Tuning a minibinder against Mini-ribonuclease 3

The target is Mini-ribonuclease 3 from Peptostreptococcaceae, possibly just one domain of it: MVENIGDLALSQDDVNCINTLALAYIGDCIWEIYVRNYVLAKNKFSKVNKLHLLSTKYVKAKAQADMVKTLKENNIIDENMWDIVLRGRNSATNPPKNANVQEYNYATGFEALIGYLYIKKNYSKLDEIAQFCLK

The starting binder has 87 residues: SDEDEDEDEDEDEDDRRAFRKFRAILRRRYRAVRAGRASRSSIVALFANPKNAALFQVGRRYWKRYASAEVFEARYYLIEIALFLRQ

Co-folded model of the target and the binder:
Amino acid sequence: MVENIGDLALSQDDVNCINTLALAYIGDCIWEIYVRNYVLAKNKFSKVNKLHLLSTKYVKAKAQADMVKTLKENNIIDENMWDIVLRGRNSATNPPKNANVQEYNYATGFEALIGYLYIKKNYSKLDEIAQFCLK
Amino acid sequence: SDEDEDEDEDEDEDDRRAFRKFRAILRRRYRAVRAGRASRSSIVALFANPKNAALFQVGRRYWKRYASAEVFEARYYLIEIALFLRQ
């Protein structure tokens, strides 16, 4: 009965079954890469501690929450992508004690979208999002 | 109240324990990927299984709060697994 336990044989390679919060974990890692590449490209001769400070401006929850709302307002992401953001927002149930809850939840939604796009190999949309958000 | 500090310590410890379980799972799958023994379907099943949802939820606070060596390792494992899933 091994095939019946977590039997996903019909969906074995269907990455659409991945839990939305797991996508947010992936997106957190991927977005960090985009941010660090951008910051380094813009500040090739800056000291390491300045590069770290500049990066945090784009990875903190408030920044990601603002970015995802702006992406929606400017039609950079479509309704299907926005649905992924909302699913990620709704999956974020344990914010840190001092966190703004809506910011934390929408940041999780942003990361879920980034993770989804990465897994689906939609690099052109990822690049478009990065070009729009990293200014 | 004296009990407030104990509740915070218990919650932090629960978060840390959940994170370490998640990290161990990621390391195991990462090693399978490196060895050429990984199955995309088994990794998708791991991330899709609703029984694991609570683990993801509880461990995320630790993941997001700390910039420690063990969190950095977990992020590295996850990136490599994600690269494998994209194939």

The site is mostly helical. The target's Ile18, Ala22, Tyr25, Ile26 and Cys29 form a largely nonpolar strip, with the acidic Asp28, Glu32 and Glu111 alongside. Tyr118, Ile119 and Tyr123 make up one flank, and a loop around Asn94 another.

The structures and binding effects here all come from computer prediction, so they are plausible guesses and not measurements. Each step mutates the working design, the best one so far, and is compared with it.

We begin with R61S/R86I. The binder's Arg61 rests against the target's Asn94, while Arg86 lies on Tyr118, Ile119 and Tyr123 and hydrogen bonds to both tyrosines and to Lys121. The result is a large predicted loss, with no reliable binding pose. Isoleucine cannot make arginine's side-chain hydrogen bonds, though either mutation could be responsible.

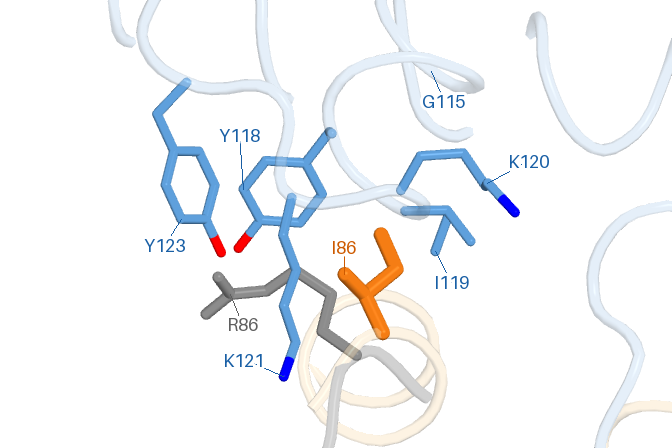
R86I near the target's Tyr118, Ile119, Lys121 and Tyr123, with the old side chain in gray, the new one in orange and target residues in blue. Each close-up shows one of several predicted models, with close polar atoms joined by dashes; a bond that most other predictions lack is treated as absent in the text.

Next is D8N/L78A. The binder's Asp8 has only marginal contact with the target's Lys97, and Leu78 sits on Tyr25 and Ile26. This pair is predicted to be very harmful, and the binder's placement becomes uncertain. Alanine may leave a gap over the nonpolar strip, but the lost charge at position 8 could also matter.

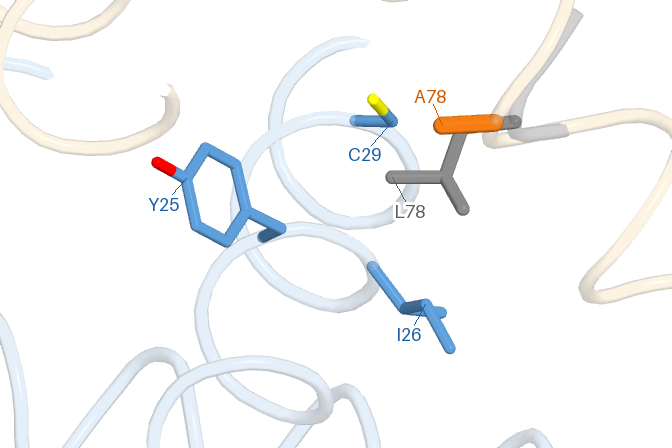
L78A beside the target's Tyr25, Ile26 and Cys29.

A82G/R86E changes the binder's Ala82, which touches the target's Ile26 and Tyr118, together with Arg86 on the tyrosine flank. It is predicted to be strongly deleterious, leaving no dependable pose. Glycine tends to loosen helices and glutamate reverses the charge, so both are suspects.

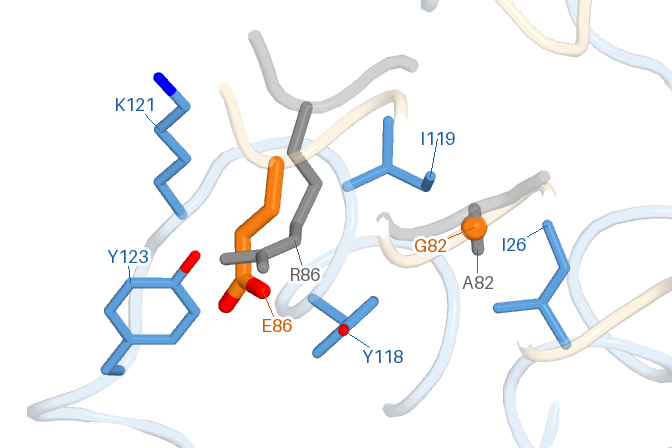
A82G/R86E with the target's Ile26, Tyr118, Ile119 and Tyr123.

In R60L/R86I, the same flank mutation as in the first step joins a change to the binder's Arg60. That arginine touches the target's Leu21 and Tyr25, hydrogen bonds to Tyr104 and Thr108, and forms a salt bridge with Glu111. Binding is predicted to be much weaker, with no trustworthy pose. Nonpolar side chains probably leave polar partners unsatisfied at one or both positions.

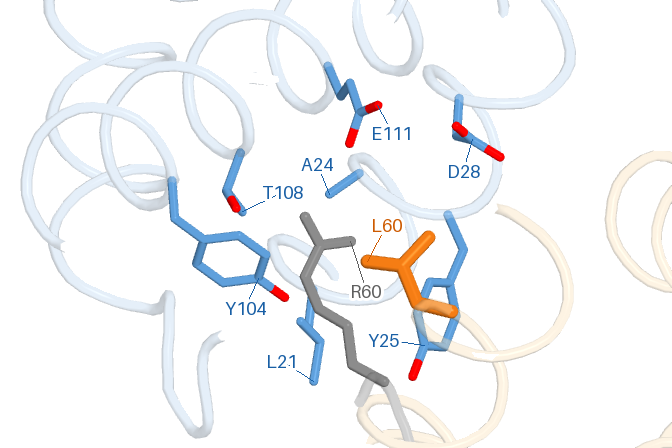
R60L among the target's Leu21, Tyr25, Asp28, Tyr104, Thr108 and Glu111.

R75K alters a binder residue that pairs with the target's Asp28 and Glu32 and leans on Cys29. This is a predicted gain, and Lys75 enters the working design. Lysine keeps these contacts, and the binder's Leu78 now reaches Cys29 too. The slimmer positive side chain may let this helix settle closer.

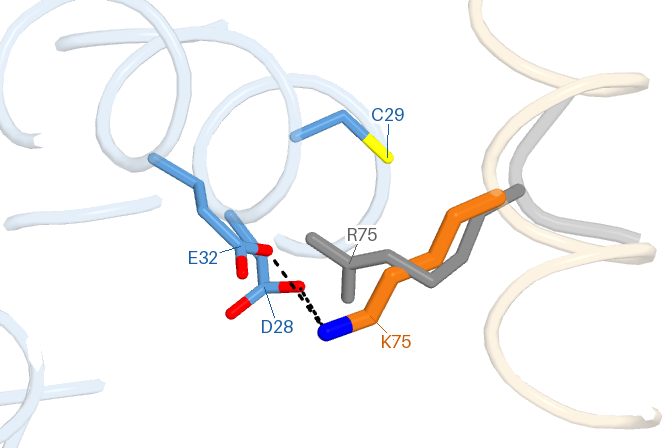
R75K beside the target's Asp28, Cys29 and Glu32.

Then comes F22S/S41R. The binder's Phe22 lies against the target's Tyr25, and Ser41 just grazes Leu10. The variant is predicted to bind much more tightly, and both mutations are kept. Ser22 hardly reaches Tyr25, and Arg41 has no consistent partner. Elsewhere, the binder's Leu26 meets Tyr25, Phe47 adds Ile26 and Ala53 meets Asn19, while Phe56 leaves Asn19 and Leu21, and Asp8 loses a salt bridge to Lys97. The benefit may come from this repacking, but neither mutation can be credited alone.

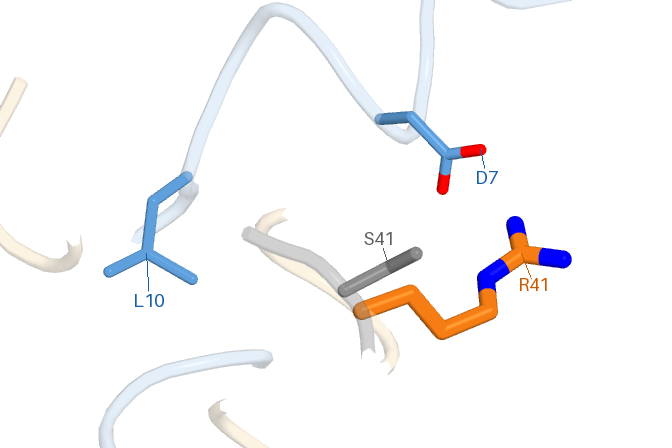
S41R near the target's Asp7 and Leu10.

F47L replaces the binder ring that covers the target's Ile18, Ala22 and Ile26, at a position whose backbone hydrogen bonds to Asn19. It is predicted to be neutral, and Phe47 stays. Leucine holds all of these except Ile26. The binder's Leu26 slips off Tyr25, but Arg40 picks up the target's Asp7 and Leu10, and Arg41 picks up Asp14, perhaps evening things out.

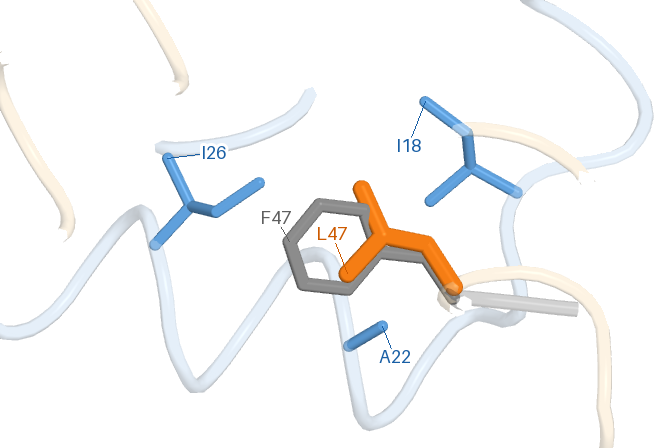
F47L against the target's Ile18, Ala22 and Ile26.

With W63R, the residue in question is a binder tryptophan that rests on the target's Tyr25 and Cys29 and hydrogen bonds to Asp28. A large loss is predicted, and no clear pose emerges. Flexible arginine is presumably a poor substitute for a broad, rigid ring.

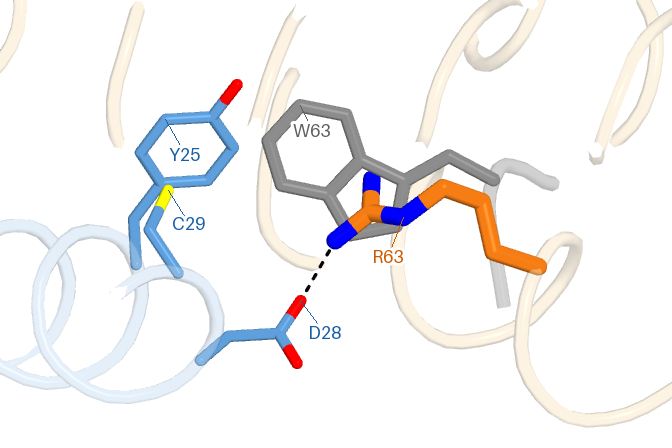
W63R with the target's Tyr25, Asp28 and Cys29.

I79L/L83H changes the binder's Ile79, in contact with the target's Cys29, and Leu83, which only brushes Tyr118. The pair is predicted to be beneficial and is carried forward. Leu79 spans Cys29, Ile30 and Ile33, while His83 remains peripheral. Leucine's shape may fit this nonpolar patch better, although it is not tested alone.

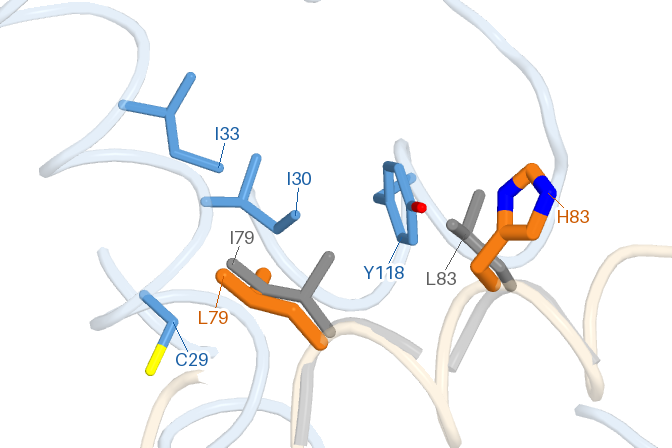
I79L/L83H near the target's Cys29, Ile30, Ile33 and Tyr118.

F47I/R61V returns to the binder's Phe47, over the target's Ile18, Ala22 and Ile26. It also changes Arg61, which now touches Asn94 and Pro96 and hydrogen bonds to the Asn94 backbone. The prediction is for far weaker binding, without a settled pose. Both replacements branch close to the backbone, which may suit these helices poorly, and valine cannot supply that hydrogen bond.

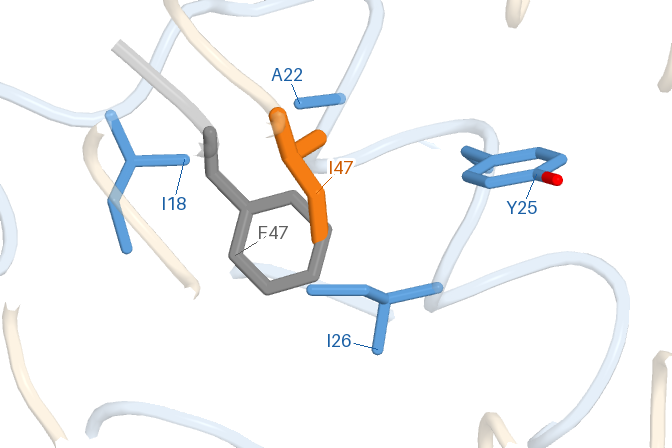
F47I beside the target's Ile18, Ala22, Tyr25 and Ile26.

In F56S/K75M, the binder's Phe56 starts out against the target's Tyr25, and Lys75 touches Cys29 and pairs with Glu32. Together the mutations are predicted to be very harmful, and the pose is unresolved. Losing the ring, the charge or both could explain it.

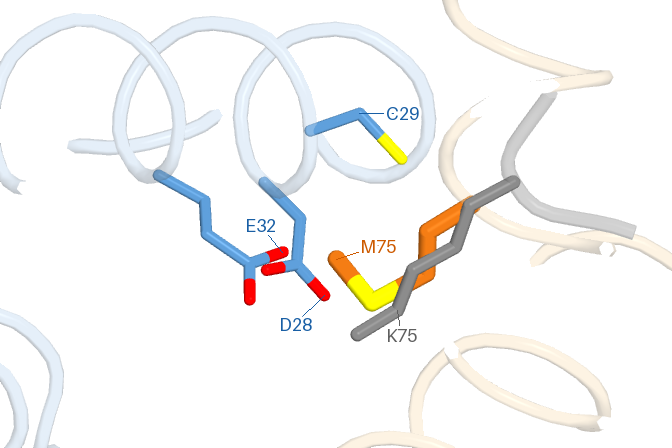
K75M near the target's Asp28, Cys29 and Glu32.

W63R now appears on the updated working design, where the binder's Trp63 still contacts the target's Tyr25, Asp28 and Cys29. It is again a large predicted loss. This time there is a pose: arginine touches and hydrogen bonds to Tyr25 and forms a salt bridge with Asp28, but misses Cys29. Even with new binder contacts from Val44 to Ile18 and Lys64 to Val59, the charge pairing apparently cannot replace the ring's packing.

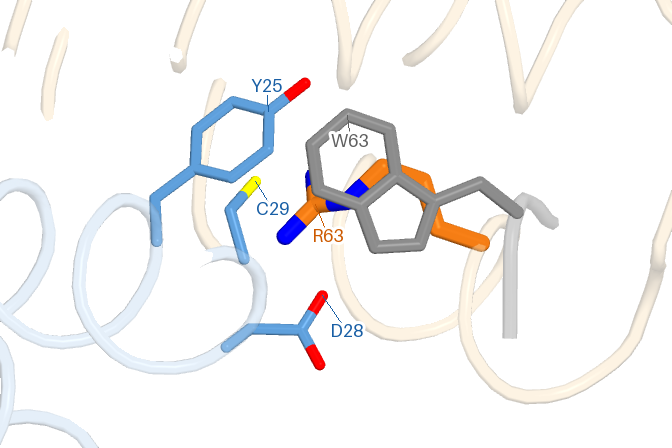
W63R against the target's Tyr25, Asp28 and Cys29.

E11R/L26R acts on the binder's first helix, where Glu11 touches the target's Lys97 and Leu26 touches Tyr25. It is predicted to be strongly deleterious, with no convincing placement. Arg11 might repel Lys97, and Arg26 might disturb the nonpolar packing around Tyr25.

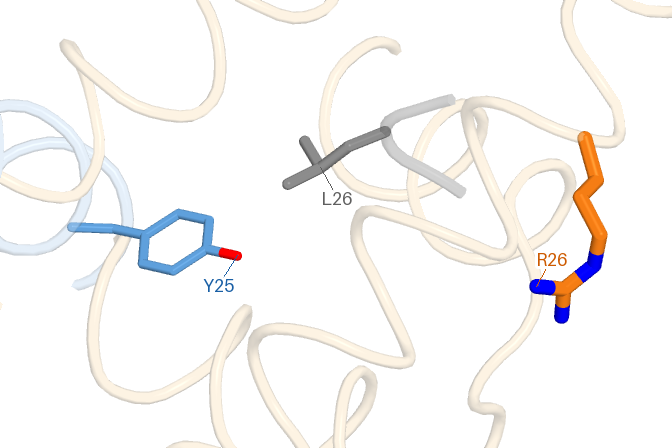
L26R next to the target's Tyr25.

F47Y/A48I enlarges two binder neighbors, Phe47 on the nonpolar strip and Ala48 against the target's Cys17. This brings a large predicted loss and no firm pose. The added hydroxyl may lack a partner, or isoleucine may crowd Cys17.

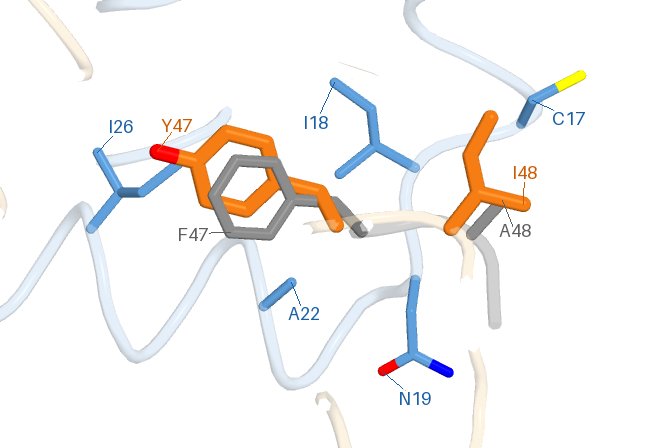
F47Y/A48I with the target's Cys17, Ile18, Asn19, Ala22 and Ile26.

F47R/L79E puts charges in place of the binder's Phe47, on the target's Ile18, Ala22 and Ile26, and Leu79, on Cys29, Ile30 and Ile33. The variant is predicted to bind far more weakly, and its position is uncertain. Burying a charge on either nonpolar patch is likely to be costly.

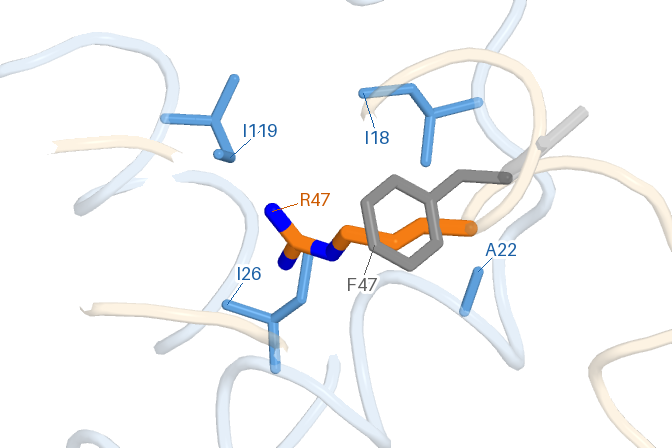
F47R near the target's Ile18, Ala22, Ile26 and Ile119.

R60I changes only the binder's Arg60, which by now lies on the target's Tyr25 and forms salt bridges with Asp28 and Glu111. It is predicted to be very harmful. Isoleucine keeps the Tyr25 contact but loses the salt bridges, and the binder's Gln57 shifts from Tyr104 to Leu21 and Thr93. Packing alone seems insufficient beside these acids.

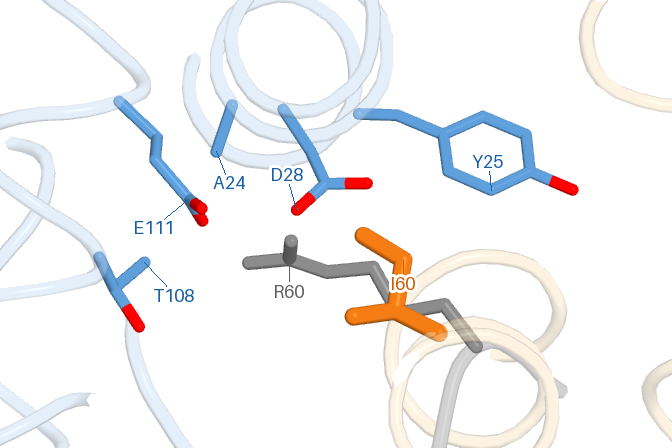
R60I among the target's Tyr25, Asp28, Thr108 and Glu111.

The best design carries F22S/S41R/R75K/I79L/L83H. It has a confidently modelled interface and is predicted to bind much more tightly than the starting binder.

Its sequence is: SDEDEDEDEDEDEDDRRAFRKSRAILRRRYRAVRAGRASRRSIVALFANPKNAALFQVGRRYWKRYASAEVFEAKYYLLEIAHFLRQ

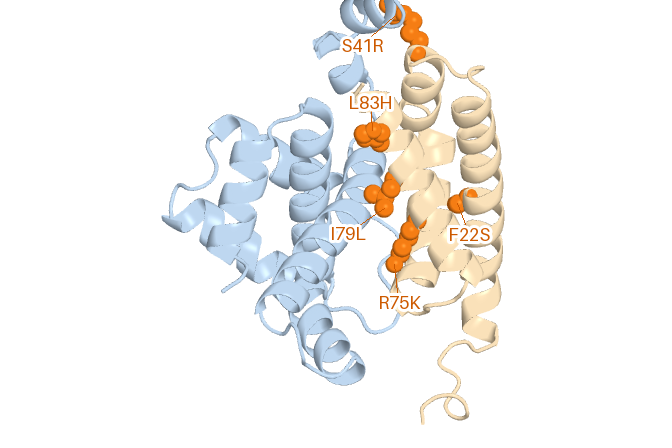
The final complex, with the target in pale blue, the binder in pale orange and the mutated side chains as orange spheres.

For this target, the predictions favor nonpolar cover over the central strip, edged with positive charge. The clearest evidence, from single mutations, is for tryptophan at binder position 63, arginine at 60, lysine over arginine at 75, and either phenylalanine or leucine at 47.

Paired mutations give less certain support for nonpolar side chains at binder positions 26, 56, 78 and 79, alanine at 48 and 82, and arginines at 61 and 86 to hydrogen bond with the flanks. The predictions argue against putting charges on the nonpolar strip, shrinking the side chains at 56 and 78, or removing the positive charges that face the target's Asp28, Glu32 and Glu111.